# Side-chain swaps in a nanobody against Gar1

Gar1 is a protein of the H/ACA RNA-protein complex, which converts uridine in RNA to pseudouridine. The site considered here comprised β-strands and their adjoining loops.

Target sequence: MEETCKVIGGKGRELVIKPQKCLRMNIGVFNRNNSNIGKITKIFGPVKDPYALVTIKENVSGVEEVILRC

Starting nanobody: QVQLQESGGGLVQAGGSLRLSCAASERLSSIEAIGWFRQGPGKEREFAAAIDFKVSIIYYADSVKGRFTISRDNDKNTVYLQMNSLKPDDTAVYYCAATKNAEVVLPDDESTYDYWGQGTQVTVSS

Predicted starting complex, target first:
Amino acid sequence: MEETCKVIGGKGRELVIKPQKCLRMNIGVFNRNNSNIGKITKIFGPVKDPYALVTIKENVSGVEEVILRC
Amino acid sequence: QVQLQESGGGLVQAGGSLRLSCAASERLSSIEAIGWFRQGPGKEREFAAAIDFKVSIIYYADSVKGRFTISRDNDKNTVYLQMNSLKPDDTAVYYCAATKNAEVVLPDDESTYDYWGQGTQVTVSS
């Protein structure tokens, strides 16, 4: 299963996304070139509307979307 | 072990204000989130407000949004809950709670928090 998420925010090697389907710890995160760039390392926010934090392997600028594979 | 101590509770008339303090036994930089919960007479304990320091987000329950404000003083290892426009329904024991370095932090869920204070009574008279 693939899910595309917009990057809502971030700093350093951490991006904030809001998955609807692949909201689980350690889900692999990919760029549009099908390269693994990191994984979900935290789930946070309100119980009914949570977000995920992605830790990326390298500090890259301009990441606007990511692909989750769960 | 994080120890938490609430203070600042008391009796206030409706429309008044109080500021609660939650003093932590260690630096706030070592704490991921601090939340405020309250339990009114004959009611279940409910979420009021929380701050997640890791993501720099403050959360408020709908019933207090616009009236309650979280702030902090890092030098005193203390989080504050400023409560304005108080109503009789705000009468409760207020607890602060904390969690450290968790992978799942849902600030409005009591199960998020590992450390709890003893509570401070707030009574709002009509």

All structures and binding outcomes here were predicted computationally, and none came from an assay. Numbering is sequential along each chain and follows no antibody scheme.

Initially, the nanobody's CDR3 paired its backbone with Gar1 I43 and G45, while CDR1 and CDR2 met Gar1 around K42 and F44. Each design was made from and compared with the template, the best sequence up to that point.

## Design 1: E32W, K54Y, A102L, D108E

Binder E32 and K54 had formed salt bridges with Gar1 K42 and E14, respectively, while A102 and D108 hydrogen-bonded to Gar1 K42 and V47. The swaps were predicted to impair binding severely, leaving no reliable pose. Lost charge pairing may have contributed.

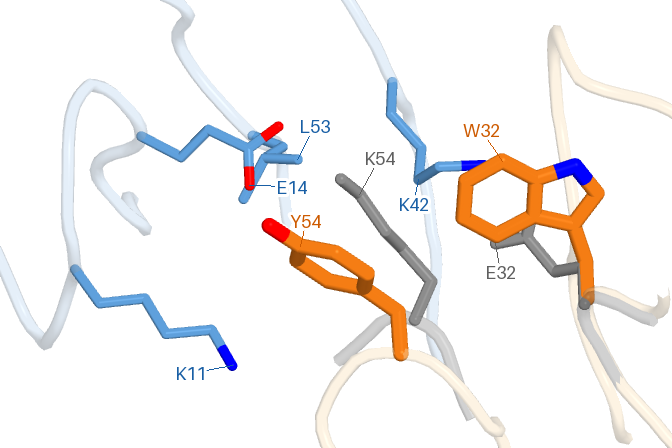
K54Y and E32W are overlaid on the template's pose near Gar1 K11, E14, K42 and L53, with old side chains gray, new ones orange and target residues blue. Each close-up shows one of several predicted models, with close polar atoms joined by dashes; only those that persist from model to model count as bonds in the text.

## Design 2: I57F

Phenylalanine replaced binder I57, which had grazed Gar1 F44. Predicted binding was essentially unchanged, and the swap was not kept. The ring packed against F44 and binder D52 gained a salt bridge to Gar1 K42, but contacts lost by binder A102 and V104 may have offset the gains.

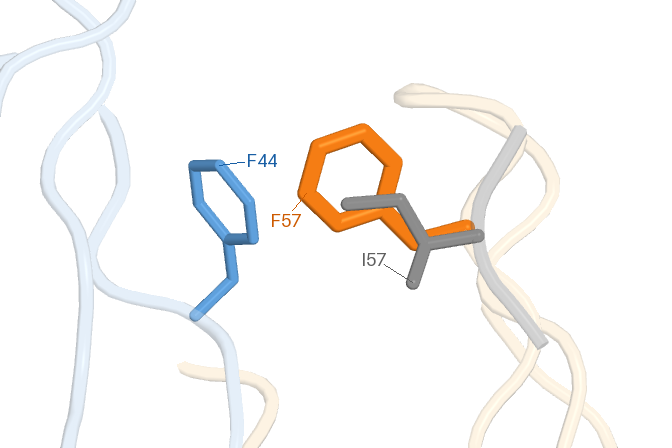
I57F is shown beside Gar1 F44.

## Design 3: P107I

Binder P107, resting against Gar1 G45, became isoleucine. The modelled interaction got stronger, and this design became the template. I107 kept the packing and added a backbone hydrogen bond with G45, although binder L106 left Gar1 F44. Proline lacks an amide hydrogen, so replacing it probably let the backbone pairing extend.

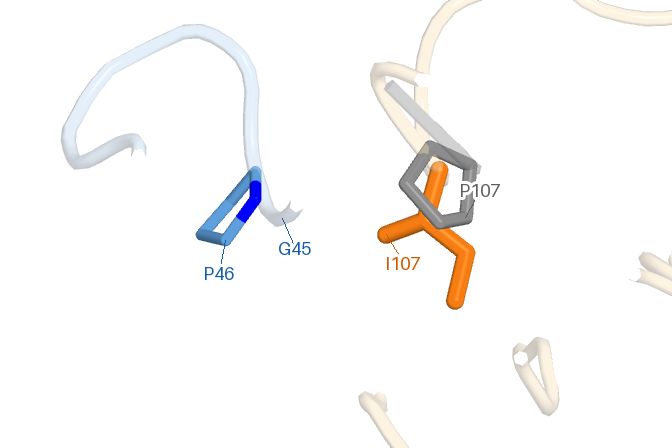
P107I is shown with Gar1 G45 and P46.

## Design 4: V105I

Isoleucine replaced binder V105, whose backbone paired with Gar1 I43 and G45. The swap was expected to reduce affinity and was dropped. The pairing persisted, so the contacts did not explain the loss, though space may have been tight.

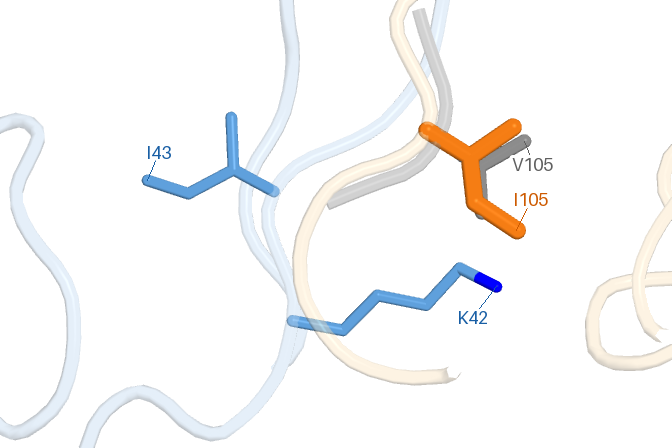
V105I appears beside Gar1 K42 and I43.

## Design 5: V104I

Binder V104, lying against Gar1 M25 and I43, was enlarged to isoleucine. The modelled interaction held steady, and valine stayed. I104 packed only against M25, suggesting that the extra bulk offered little.

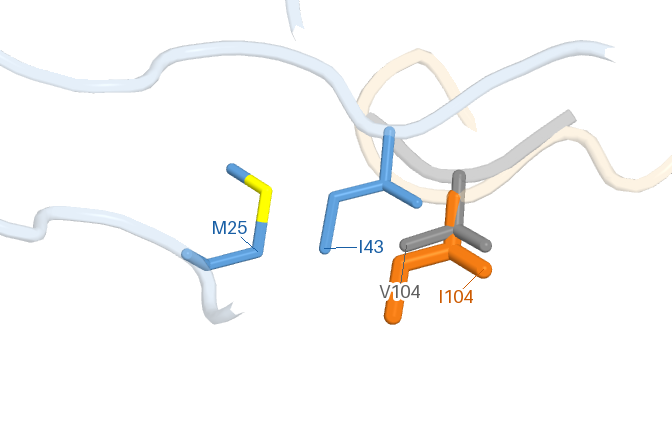
V104I is drawn with Gar1 M25 and I43.

## Design 6: E103V

Valine replaced binder E103, which had touched Gar1 M25 and paired with the I43 backbone. A predicted loss followed, so the template stood. Both contacts survived, leaving the cause unclear.

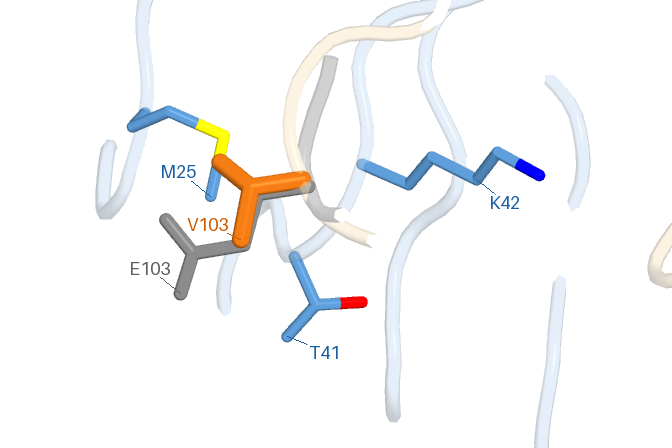
E103V is shown near Gar1 M25, T41 and K42.

## Design 7: D52L, I57F, E103D, D109F

Before these swaps, binder D52 and I57 grazed Gar1 F44, E103 met Gar1 M25 and I43, and D109 touched Gar1 V47. The modelled interaction got much weaker, and the design was discarded. No dependable pose emerged, and no single swap could be blamed.

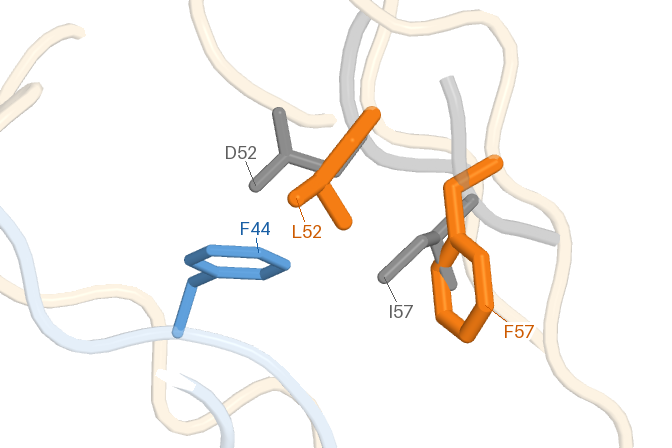
I57F and D52L are overlaid on the template's pose beside Gar1 F44.

## Design 8: I57V, Y59P, A102I, L106K

Binder I57, Y59, A102 and L106 had met Gar1 F44, P46, K42 and V47, respectively, the first only faintly. Swapping them brought a large predicted loss, and the template stayed. The pose was uncertain, but proline may have distorted a binder strand, and lysine may have suited the nonpolar V47 poorly.

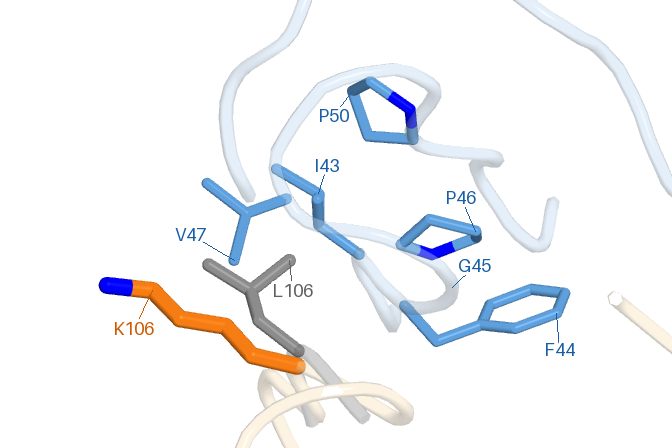
L106K is shown with Gar1 I43 through V47 and P50.

## Design 9: E32F, Y59R, A102N, V104I

Binder E32 and A102 had engaged Gar1 K42, Y59 touched Gar1 P46, and V104 lay against Gar1 M25 and I43. The combination was expected to reduce affinity sharply and was rejected. It could not be placed reliably, perhaps partly because K42 lost its acidic partner.

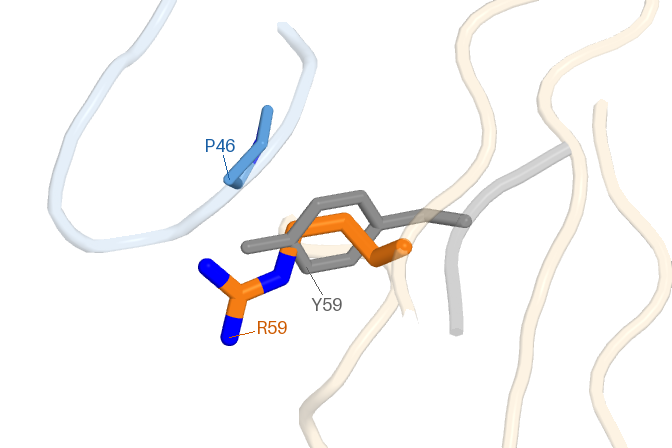
Y59R appears beside Gar1 P46.

## Design 10: I57T, A102P, E103M, L106P

These swaps altered binder I57, near Gar1 F44, and three CDR3 residues contacting Gar1 M25, K42, I43 and V47. Predicted binding fell steeply, and none was kept. No credible pose remained, possibly because the prolines disturbed the segment that paired with Gar1.

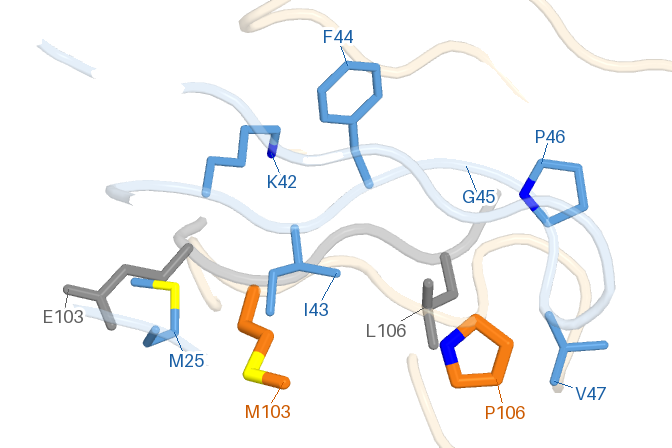
L106P and E103M are drawn with Gar1 M25 and K42 through V47.

## Design 11: I57F

Binder I57, still only brushing Gar1 F44, again became phenylalanine, now alongside P107I. The swap was predicted to improve binding and entered the template. F57 packed against Gar1 F44, G45, P46 and Y51, and binder V55 reached Gar1 L53. Only P107I distinguished this from design 2, so the extended backbone pairing may have positioned the ring to cover more of the patch.

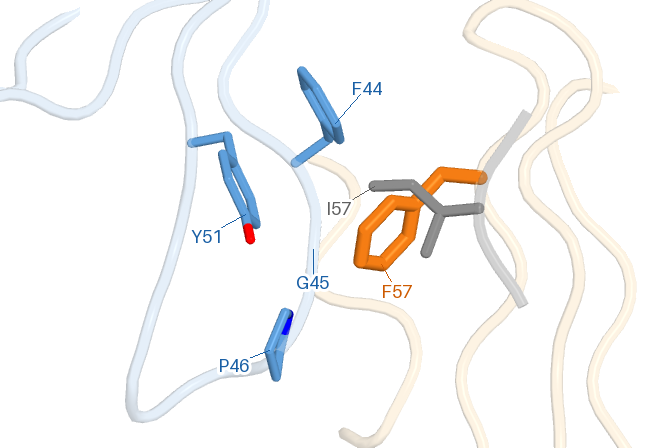
I57F is shown with Gar1 F44, G45, P46 and Y51.

## Design 12: K54G, V55S, F57L, Y59F

Binder K54 had grazed Gar1 K42, V55 touched Gar1 K42, F44 and L53, F57 covered the patch around Gar1 F44, and Y59 met Gar1 P46. The modelled interaction weakened, so the template was retained. S55 kept only F44, and L57 only F44 and Y51. Although F59 spread across the patch, it apparently could not compensate for its smaller neighbours.

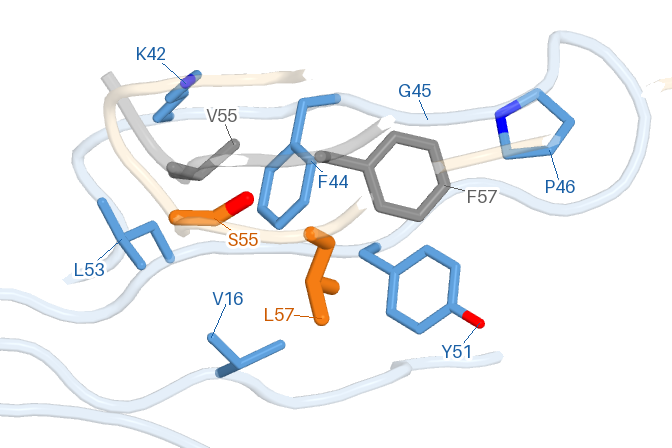
F57L and V55S appear among Gar1 residues including K42, F44, Y51 and L53.

## Design 13: F57W

Tryptophan replaced binder F57, which had covered Gar1 F44, G45, P46 and Y51. Expected affinity was about the same, and phenylalanine stayed. W57 reached Gar1 V16 but gave up G45 and P46, apparently an even trade.

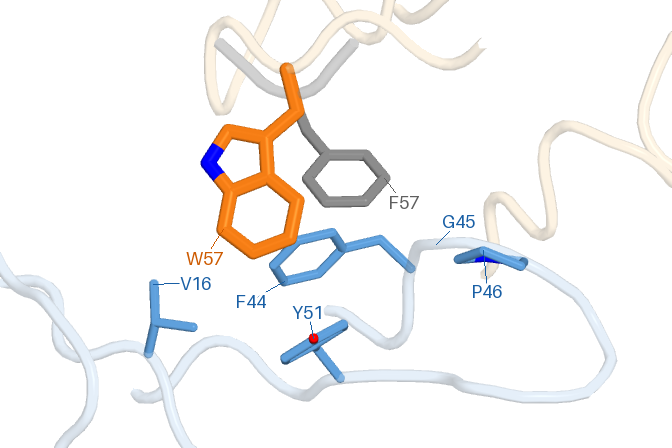
F57W is shown with Gar1 V16, F44, G45, P46 and Y51.

## Design 14: V104T

Binder V104, against Gar1 M25 and I43, became the similarly shaped but polar threonine. Neither gain nor loss was predicted, and the template stood. T104 only skimmed both residues, suggesting that this packing contributed little.

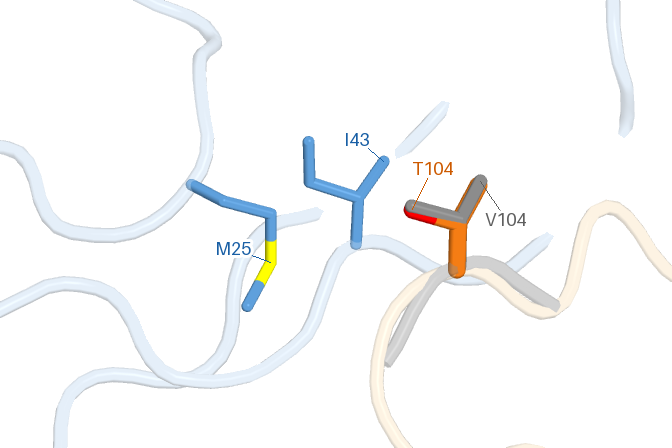
V104T is drawn beside Gar1 M25 and I43.

## Design 15: A102S, E103G, L106Y, S111G

Binder A102 had grazed Gar1 T41 and K42, E103 met Gar1 M25 and I43, L106 touched Gar1 V47, and S111 made no lasting contact. Together the swaps were expected to enhance affinity, and all entered the template. Y106 packed against Gar1 I43, V47 and P50, while binder D109 left V47. G103 kept only the backbone bond, and S102 and G111 had no stable partner. Tyrosine's broader packing was a plausible contributor, but no design isolated it.

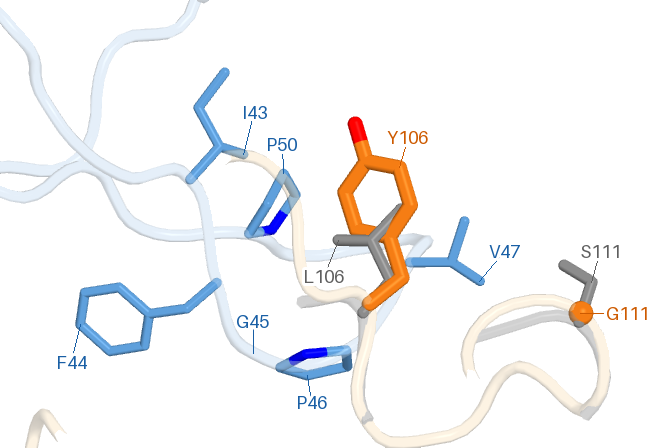
L106Y and S111G are shown with Gar1 I43 through V47 and P50.

## Design 16: Y59N

Asparagine replaced binder Y59, which had rested on Gar1 P46. Predicted binding hardly moved, and tyrosine stayed. N59 barely reached P46, so that contact seemed dispensable.

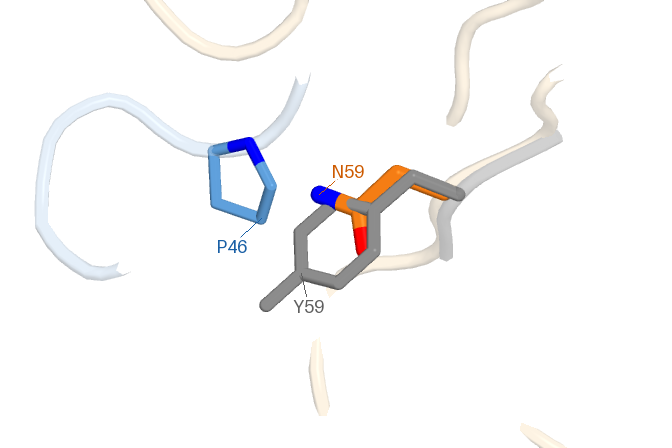
Y59N appears next to Gar1 P46.

## Design 17: D52N, F57K, V105H, D108L

Binder D52 had formed a salt bridge with Gar1 K42, F57 covered the patch around Gar1 F44, and V105 and D108 hydrogen-bonded to the target's backbone. The swaps were predicted to impair binding greatly and were discarded. No trustworthy pose was found. Removing the salt bridge, placing charge on a nonpolar patch and enlarging position 105 could each have contributed.

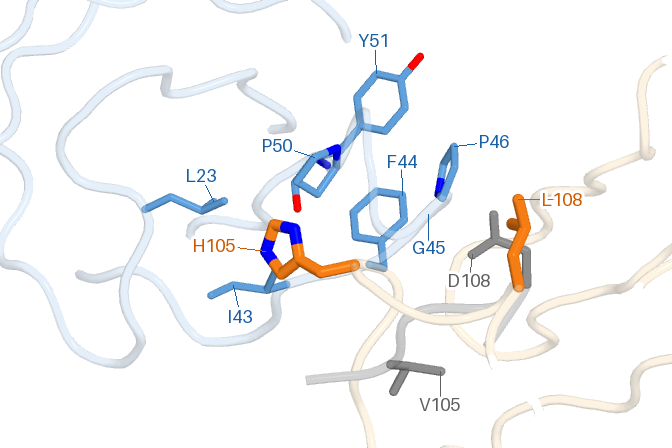
V105H and D108L are overlaid on the template's pose near Gar1 L23, I43 through P46, P50 and Y51.

## Design 18: K54Y

Binder K54, in faint contact with Gar1 K42, became tyrosine. The modelled interaction was about as strong as before, and the swap was not adopted. Y54 hydrogen-bonded to Gar1 E14 and packed against E14, K42 and L53, while binder V105 lost its contact with K42, possibly cancelling any benefit.

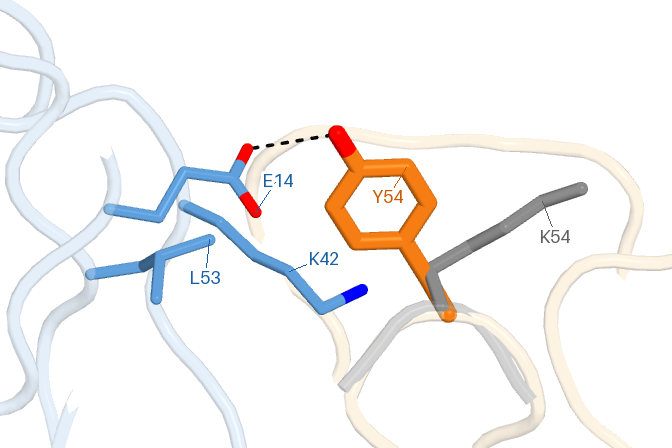
K54Y is shown with Gar1 E14, K42 and L53.

## What the predictions favored

Design 15 was the best overall, carrying I57F, A102S, E103G, L106Y, P107I and S111G. It had a confidently modelled interface and a large predicted gain over the start.

Its sequence: QVQLQESGGGLVQAGGSLRLSCAASERLSSIEAIGWFRQGPGKEREFAAAIDFKVSFIYYADSVKGRFTISRDNDKNTVYLQMNSLKPDDTAVYYCAATKNSGVVYIDDEGTYDYWGQGTQVTVSS

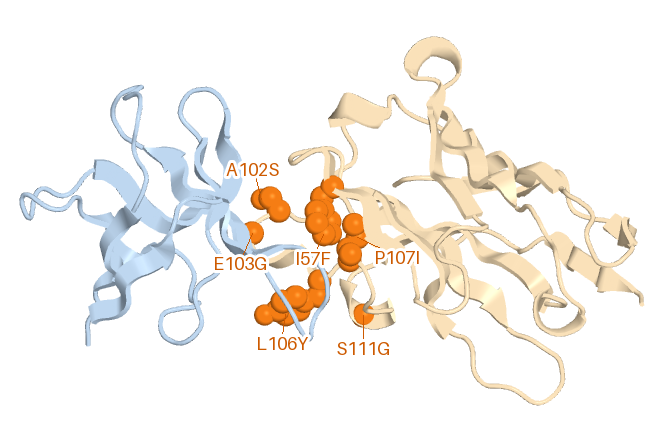
The whole complex shows Gar1 in pale blue and the nanobody in pale orange, with side chains that differ from the start as orange spheres.

The predictions favored a CDR3 whose backbone paired with Gar1 I43 and G45 through binder positions 103, 105 and 107. Valine was preferred to isoleucine at 105, and isoleucine, with its free amide, to proline at 107. The best design also placed tyrosine at 106 and kept D108 bonded to the backbone of Gar1 V47, although neither was tested alone.

With I107 present, the predictions favored an aromatic ring at binder position 57 against Gar1 F44 and Y51. Nonpolar V55 lay alongside, and acidic E32 and D52 paired with Gar1 K42. Binder positions 54, 59 and 104 tolerated the single swaps tried without benefiting. The predictions argued against valine at 103 and, less certainly because the swaps came in groups, against prolines in the pairing segment, smaller side chains at 55 and 57, charge on the nonpolar patches, and removal of the acids facing Gar1 K42.